# The binder-facing surface of a Labrys RelE/ParE-family toxin

The target is a type II toxin-antitoxin system toxin of the RelE/ParE family, from Labrys; the sequence shown may be one domain of it. Toxins of this family are normally held in check by a partner antitoxin protein. The binder covers a surface built mostly from target helices, with a small contribution from a strand. Its middle is greasy, lined with leucines and a tyrosine, and its rim is charged, with arginine and lysines in some places and glutamates in others. A good partner therefore has to offer nonpolar side chains to the middle and matching charges to the rim.

Target: MTTRYEIFFRLNARSDLLSIYKHIAKAVAPKTAGSFVLGIEEFCRGLTQFPQRGIVRPGMRPGTRLAFYRRQVTISYFIDEENKRIVILEILGKGRDFEAALGIKNKNG

The binder is a minibinder of 67 residues with three helices.

Starting design: SLPGETKEEKFERLSKLGKKLAREAKEAGATKEEVKAIANAEADKNPDLSLMYYVPAVFEFEKLLAQ

Modelled complex:
Amino acid sequence: MTTRYEIFFRLNARSDLLSIYKHIAKAVAPKTAGSFVLGIEEFCRGLTQFPQRGIVRPGMRPGTRLAFYRRQVTISYFIDEENKRIVILEILGKGRDFEAALGIKNKNG
Amino acid sequence: SLPGETKEEKFERLSKLGKKLAREAKEAGATKEEVKAIANAEADKNPDLSLMYYVPAVFEFEKLLAQ
């Protein structure tokens, strides 16, 4: 009936999450950073409900999809049908839009 | 997640585990790359650890190195 997928974060996606955490923790607070990064992870895990909901754009590798968390974070992923996994490839913030939306300010910048 | 656990409770629980790894690794003279490898391996074995184990472990270890 319902196909069950597991979520797998590639090492680059894990490093992306760490980078987002560090940025928010320095600019705001570790607790805020933790809540935000956990929200991203939960959003990614929710992709198993409708794996094909992400959009496909020209120029991406075949099978790659994009999903957007709170208009602030772009998540690229693909559906690994062989292993029944959703593979999270990258997790990228929107630069200054991301910072402005969270109230983060550039200190030296 | 544990039954009835909020996001904040989950973050605090996993952060505590990650910080424990960081402190043990610092005492053992591990490198940052070794801490990353350990945390990634644990997250691969146990999905409930999630990335909120990896992230606090590496962040805390970097803080300990800077002291």

Everything below is computed: a model predicts both the structures and how well each design should bind, and nothing here has been measured.

In the starting design, binder helix 3 supplies much of the nonpolar contact. Leu51 packs on target Phe9, Arg14, Leu17 and Glu41, Val55 on target Leu17, Leu18 and Tyr21, and Phe59 on target Tyr21 and Lys22. Binder helix 1 adds Phe11 against target Tyr21 and Gly34, and Lys7, which pairs with target Glu42. Binder helix 2 brings Asn40 and Asp44 to target Arg14. Each trial makes one or more replacements in the parent, meaning the best design so far.

## The charged rim: target Lys31 and Arg14

Trial 1 is the replacement E12D, and it ranks about level with the parent, which stays as it is. Binder residue 12 is on helix 1, where glutamate only grazes target Lys31. Aspartate does the same. The two side chains carry the same charge and differ by a little length, which may be why so light a contact is insensitive to the swap.

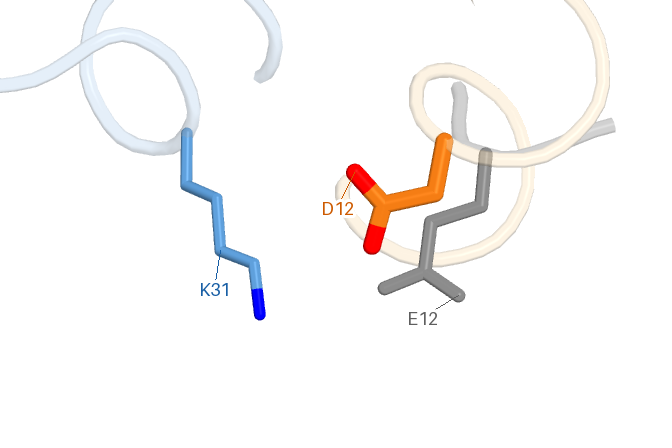
Close-up of E12D near target Lys31, with the old side chain in gray, the new one in orange and the target residue in blue. Dashes in these pictures mark polar contacts in a single prediction; the text goes by what most predictions agree on, which may be fewer bonds.

Trial 2 is N40L, on binder helix 2. It ranks lower, so the parent keeps its asparagine. Asn40 packs on target Leu11 and Arg14 and hydrogen-bonds to Arg14 through both its side chain and its backbone. Leu40 keeps only the packing on Arg14. Elsewhere, binder Met52 gains contact with target Gly34, while Leu51 loses its backbone hydrogen bond to target Glu41. A likely reason is polarity: leucine's side chain cannot hydrogen-bond to the arginine.

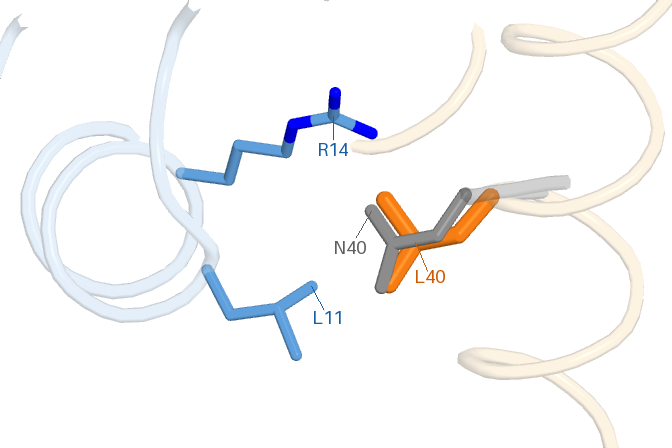
Close-up of N40L beside target Leu11 and Arg14.

Trial 3 combines D44G on helix 2 with Y54I on helix 3. The pair is predicted to be badly damaging, and the parent is unchanged. Before the change, Asp44 forms a salt bridge with target Arg14 and Tyr54 packs on the same arginine. Afterwards the model no longer settles on a reliable placement of the binder, so there are no new contacts to compare. Removing the negative charge that faces Arg14 is a plausible contributor, but the two replacements are never separated here.

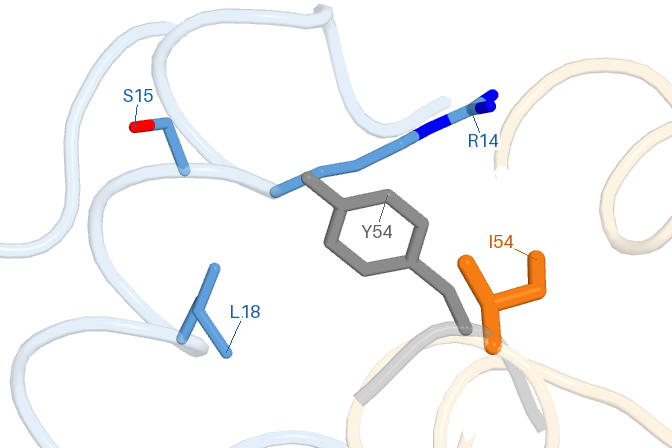
Close-up of Y54I with target Arg14, Ser15 and Leu18.

## The greasy middle: target Leu17, Leu18 and Tyr21

Trial 4 is V55I, on binder helix 3. The modelled interface improves, and isoleucine is carried forward into the new parent. Residue 55 packs on target Leu17, Leu18 and Tyr21 both before and after. Around it the changes are mixed: binder Phe11 gains target Leu38 but loses Tyr21, Lys10 lets go of Leu38, and Ser50 loses its hydrogen bond to target Glu41. The simplest inference is size, since isoleucine offers slightly more nonpolar surface to the same greasy patch.

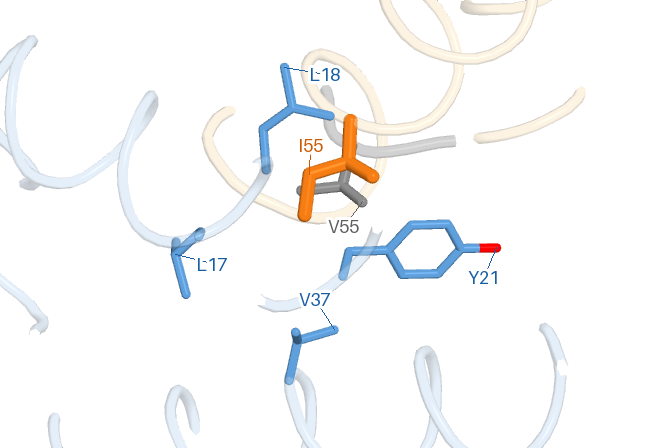
Close-up of V55I against target Leu17, Leu18, Tyr21 and Val37.

## Binder positions away from the target

Trial 5 is A37E, on binder helix 2, and it is predicted to bind worse than the parent, which is kept. Neither alanine nor glutamate at this position has a lasting contact with the target. The one recorded difference is a gain, with binder Lys7 now also packing on target Glu42. The contacts therefore do not explain the drop.

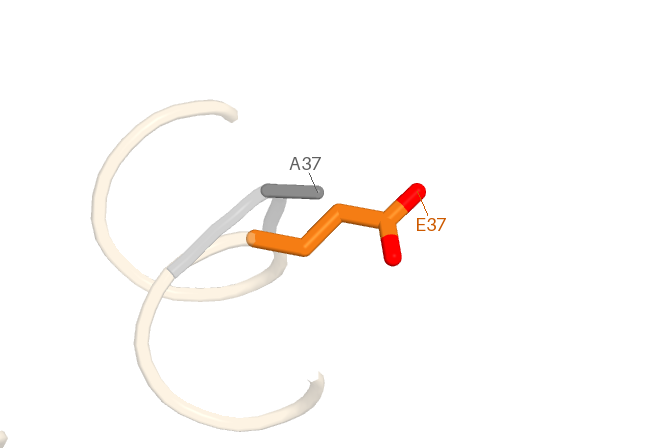
Close-up of A37E, where no target residue is close enough to be drawn.

Trial 6 is K45E, also on helix 2. It too ranks lower, and the parent stays. Residue 45 has no lasting target contact with either side chain, although the replacement reverses its charge. Three contacts appear elsewhere: binder Lys10 on target Leu38, Phe11 on Tyr21, and a hydrogen bond from Ser50 to Glu41. Phe11 gives up Leu38 in exchange. On contacts alone this looks like a net gain, so the lower ranking is left unexplained.

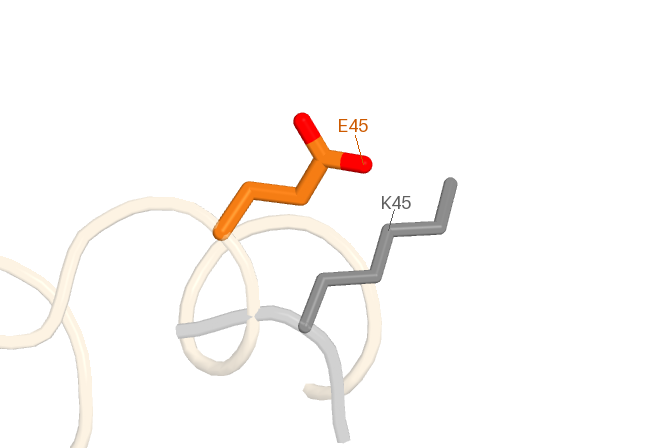
Close-up of K45E, where no target residue is close enough to be drawn.

Trial 7 is E27K, near the end of binder helix 1, and it ranks higher. Lysine 27 joins Ile55 in the new parent. This is another charge reversal at a position without lasting target contact. The only change at the interface is that binder Lys7 packs on target Glu42 as well as pairing with it. The same gain accompanies A37E, which ranks lower, so it cannot be taken as the cause. The contacts do not show where the benefit comes from.

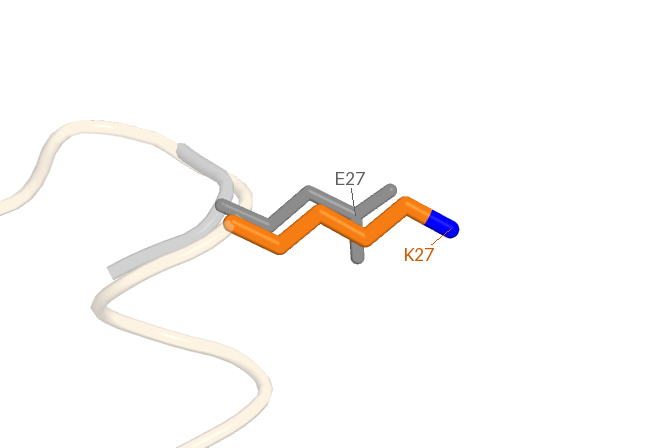
Close-up of E27K, where no target residue is close enough to be drawn.

## The edge at target Tyr21 and Lys22

Trial 8 is F59D, on binder helix 3. It is expected to reduce affinity, and the parent keeps phenylalanine. Phe59 packs on target Tyr21 and Lys22, whereas Asp59 reaches only Tyr21. Other contacts shift in both directions. Binder Phe11 trades target Leu38 for Tyr21, and Ser50 regains its hydrogen bond to Glu41. Around target Arg14, Asn40 gains packing but loses its backbone hydrogen bond, and Ala43 loses its packing. A small charged side chain covers less nonpolar surface than a large aromatic one, which may be part of the cost in this parent.

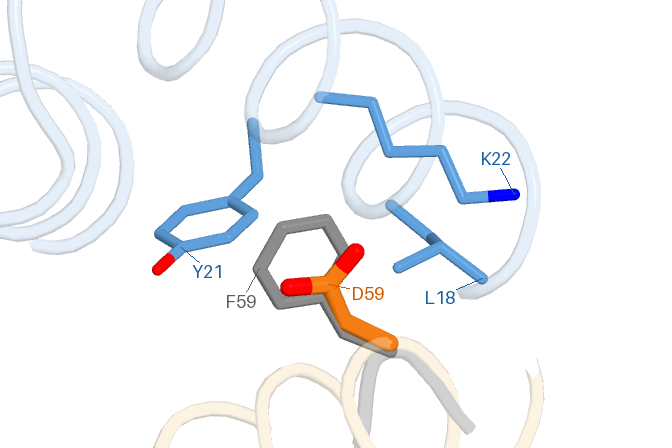
Close-up of F59D near target Leu18, Tyr21 and Lys22.

## The loop between binder helices 1 and 2

Trial 9 is A30L, and it ranks lower than the parent, which is unchanged. Residue 30 sits in the loop and has no lasting target contact as alanine or as leucine. Contacts are lost at a distance, though: binder Phe11 leaves target Leu38, Asn40 loses its backbone hydrogen bond to Arg14, and Ala43 no longer packs on that arginine. Leucine is much bulkier than alanine, so it may disturb the binder's own packing, but the contacts do not establish this.

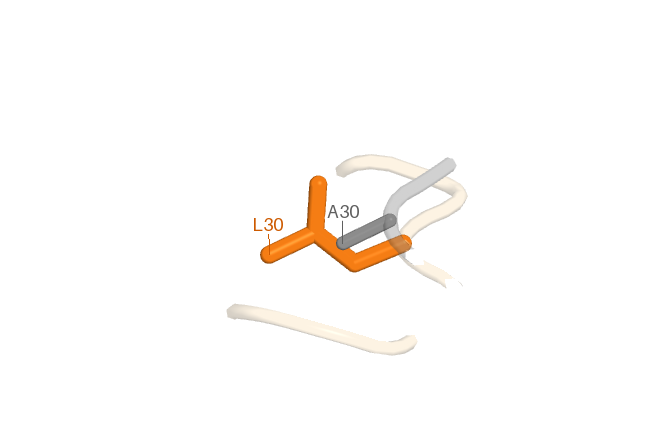
Close-up of A30L, where no target residue is close enough to be drawn.

Trial 10 pairs G18A, on binder helix 1, with the same A30L. Together they are predicted to be severely damaging, and neither is kept. Residues 18 and 30 both lack lasting target contacts. Binder Ala43 loses its packing on target Arg14, while Asp48 is no longer close to the like-charged Glu41, which would normally count as relief. A30L alone is the milder setback, so adding G18A appears to make matters worse in its company. G18A is not tried alone, and the contacts do not account for the size of the fall.

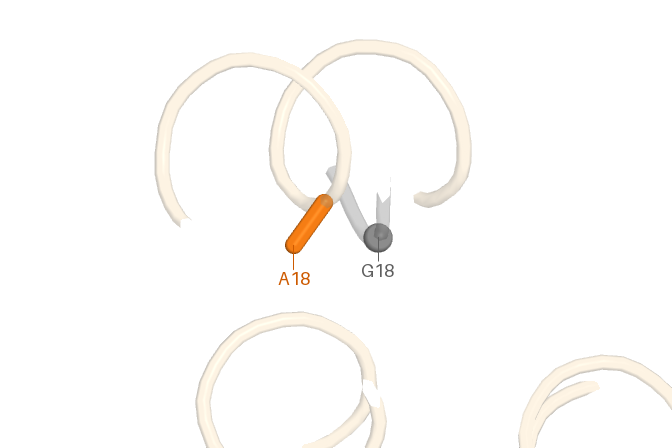
Close-up of G18A, where no target residue is close enough to be drawn.

## Binder helix 3 beside target Tyr21

Trial 11 pairs P56V with F59D, both on helix 3. The result ranks far higher, and both replacements are carried into the new parent. Residue 56 has no lasting target contact as proline or valine. Asp59 again packs on target Tyr21 and gives up Lys22. On helix 1, binder Lys10 gains target Leu38, and Phe11 gains Tyr21 and Pro30 while losing Leu38. Lys7 no longer packs on Glu42, and Asn40 drops Leu11.

F59D without P56V ranks lower in the same parent, so aspartate alone does not bring the gain. P56V is not tried alone, which leaves open whether valine does the work or the two depend on each other. The contacts do not settle it.

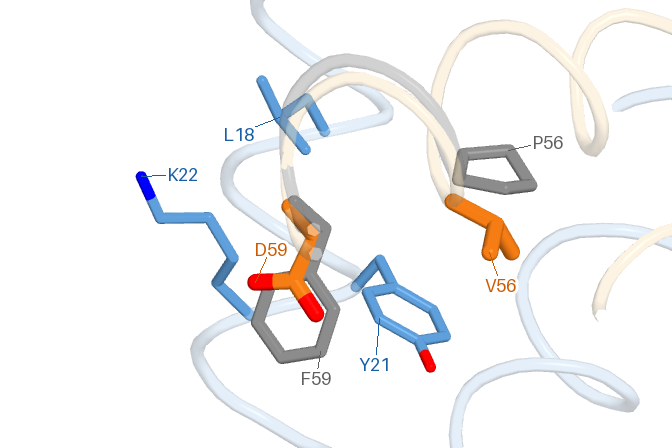
Close-up of P56V and F59D with target Leu18, Tyr21 and Lys22.

## Binder helix 1 against target Leu38 and Glu42

Trial 12 pairs K7R with F11W, and it ranks about the same as the parent, which stays. Arg7 keeps the packing on target Leu38 and the salt bridge with Glu42, and adds contact with Ser35. Trp11 still packs on target Pro30, Lys31 and Gly34 but loses Tyr21. The salt bridge between binder Glu12 and target Lys31 also disappears. The level result fits the conserved character of the pair: one positive charge and one aromatic ring replace their like.

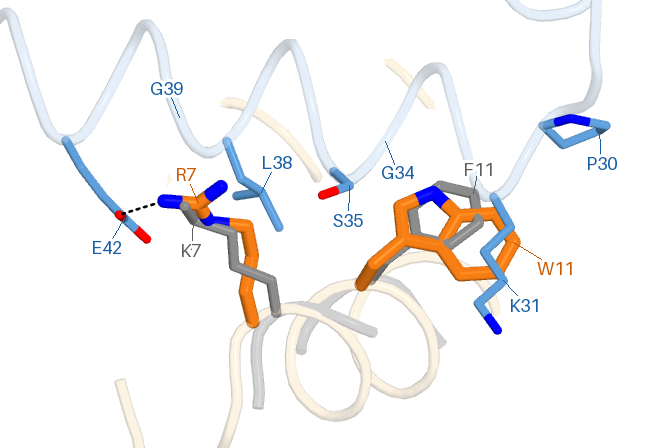
Close-up of K7R and F11W with target Pro30, Lys31, Gly34, Ser35, Leu38, Gly39 and Glu42.

Trial 13 pairs K7Y on helix 1 with L51E on helix 3. The modelled interface deteriorates, and the parent is kept. Tyr7 packs on target Ser35, Leu38, Gly39 and Glu42 and hydrogen-bonds to Glu42, but the salt bridge is gone. Glu51 retains leucine's packing and its backbone hydrogen bond to target Glu41, and forms salt bridges with target Arg14 and Arg45. It also puts a negative charge close to Glu41.

Binder Glu8 gains packing on target Lys31, while Asp44 loses its salt bridge with Arg14 and Met52 loses Tyr21. Repulsion at Glu41 and the lost charge pair at Glu42 are both plausible costs, and the trial cannot divide the blame.

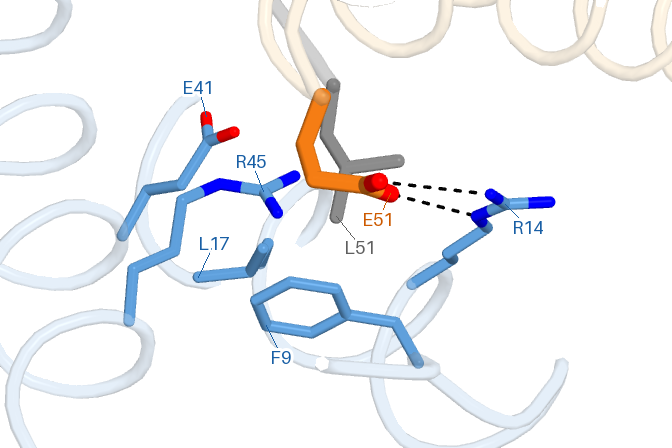
Close-up of L51E with target Phe9, Arg14, Leu17, Glu41 and Arg45.

## Target Tyr21 and Arg14 revisited

Trial 14 is D59N, and it is predicted to be tolerated: the ranking is about the same, and the parent keeps aspartate. Asp59 packs on target Tyr21, while Asn59 only brushes Leu18, Tyr21 and Lys22. The salt bridge between binder Glu12 and target Lys31 is lost as well. Asparagine is close to aspartate in size but uncharged, which suggests that the negative charge at 59 matters little in this parent.

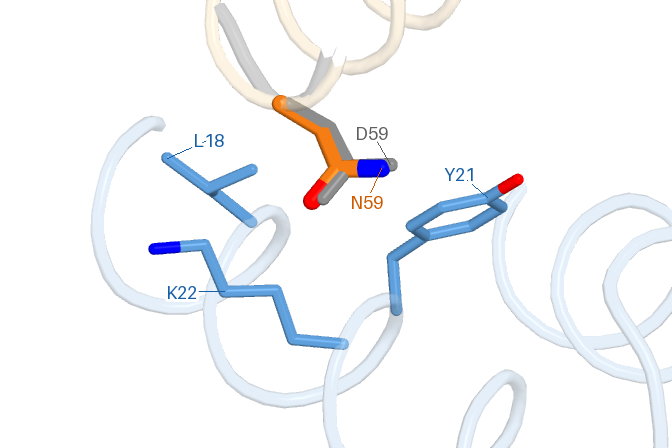
Close-up of D59N near target Leu18, Tyr21 and Lys22.

Trial 15 pairs N40L with D59E. It is predicted to bind worse, and the parent is unchanged. Leu40 still packs on target Arg14 but loses asparagine's hydrogen bond to it, and binder Asp44 loses its salt bridge with the same arginine. Glu59 packs on target Tyr21 just as Asp59 does. The weakened polar hold on Arg14 is the likelier cause, in line with N40L alone ranking lower in an earlier parent. D59E is not isolated, so its share stays uncertain.

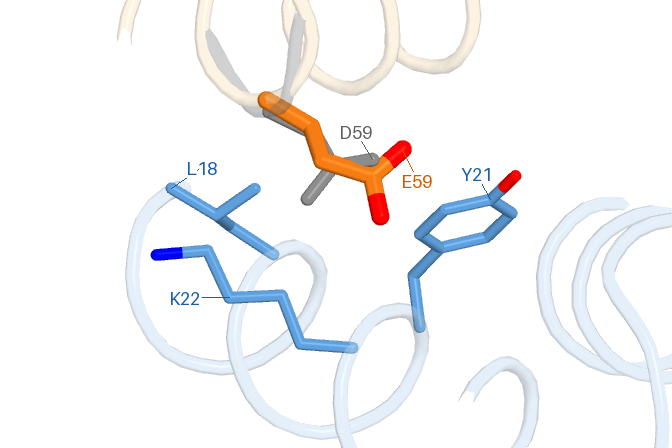
Close-up of D59E near target Leu18, Tyr21 and Lys22.

## The flanks: target Lys31 and Leu18

Trial 16 is E8D, on binder helix 1, and its ranking is practically unchanged, so the parent stays. Glu8 lightly touches target Ser35, whereas Asp8 packs on target Lys31. Meanwhile binder Glu12 loses its salt bridge with that lysine. The negative charge at residue 8 is preserved, and the gain and loss around Lys31 may roughly cancel.

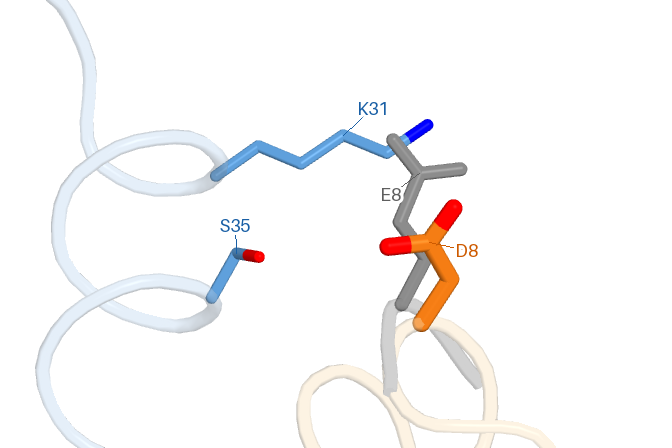
Close-up of E8D with target Lys31 and Ser35.

Trial 17 is V58E, on binder helix 3. It ranks about level with the parent, which keeps valine. Both side chains pack on target Leu18, and no other contact changes. A charged side chain might be expected to suit a leucine poorly, but glutamate's longer chain may still give enough nonpolar contact to compensate.

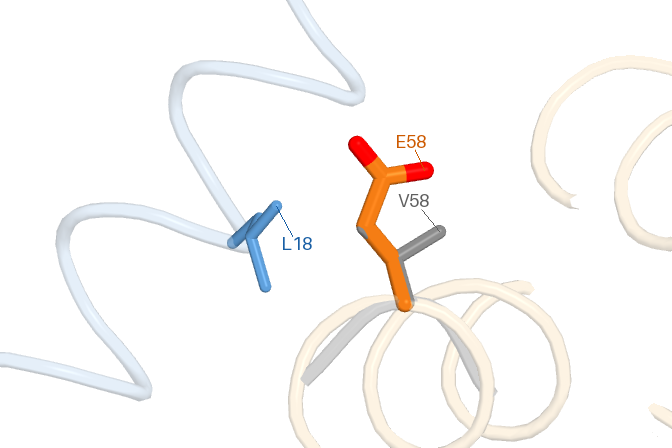
Close-up of V58E against target Leu18.

## The best design

The best design overall is the parent that emerges from trial 11. It differs from the start by V55I, E27K, P56V and F59D, and is predicted to bind far better.

Final design: SLPGETKEEKFERLSKLGKKLAREAKKAGATKEEVKAIANAEADKNPDLSLMYYIVAVDEFEKLLAQ

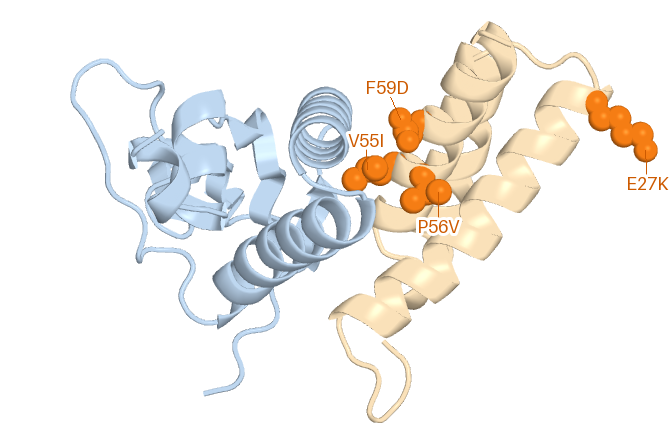
The whole final complex, with the target in pale blue, the binder in pale orange and the side chains that differ from the start as orange spheres.

## What this target wants from a binder

The predictions favor a nonpolar core on binder helix 3. Residue 55 sits on target Leu17, Leu18 and Tyr21, and isoleucine ranks above valine there. Leu51 spans target Phe9, Arg14, Leu17 and Glu41; a glutamate in its place appears only in a losing pair, so caution about negative charge near Glu41 is reasonable but unproven.

Target Arg14 calls for polar and negative partners. Asparagine at binder residue 40 is favored over leucine, which ranks lower both alone and in a pair. Asp44 is worth keeping for its salt bridge, although its removal is tested only together with Y54I.

On helix 1, the predictions favor a positive side chain at residue 7, facing target Glu42, and an aromatic one at 11. Lysine with phenylalanine and arginine with tryptophan do about equally well. The salt bridge from Glu12 to target Lys31 seems dispensable, since several designs lose it and still rank level.

The edge is more permissive. With valine at 56, residue 59 accepts aspartate or asparagine, but aspartate with proline at 56 ranks lower than phenylalanine. Residue 58 accepts valine or glutamate.

Finally, positions that never touch the target still matter. Lysine is favored at 27, while glutamate at 37 or 45 and leucine at 30 are best avoided. Their contacts do not say why, so such positions deserve testing one at a time.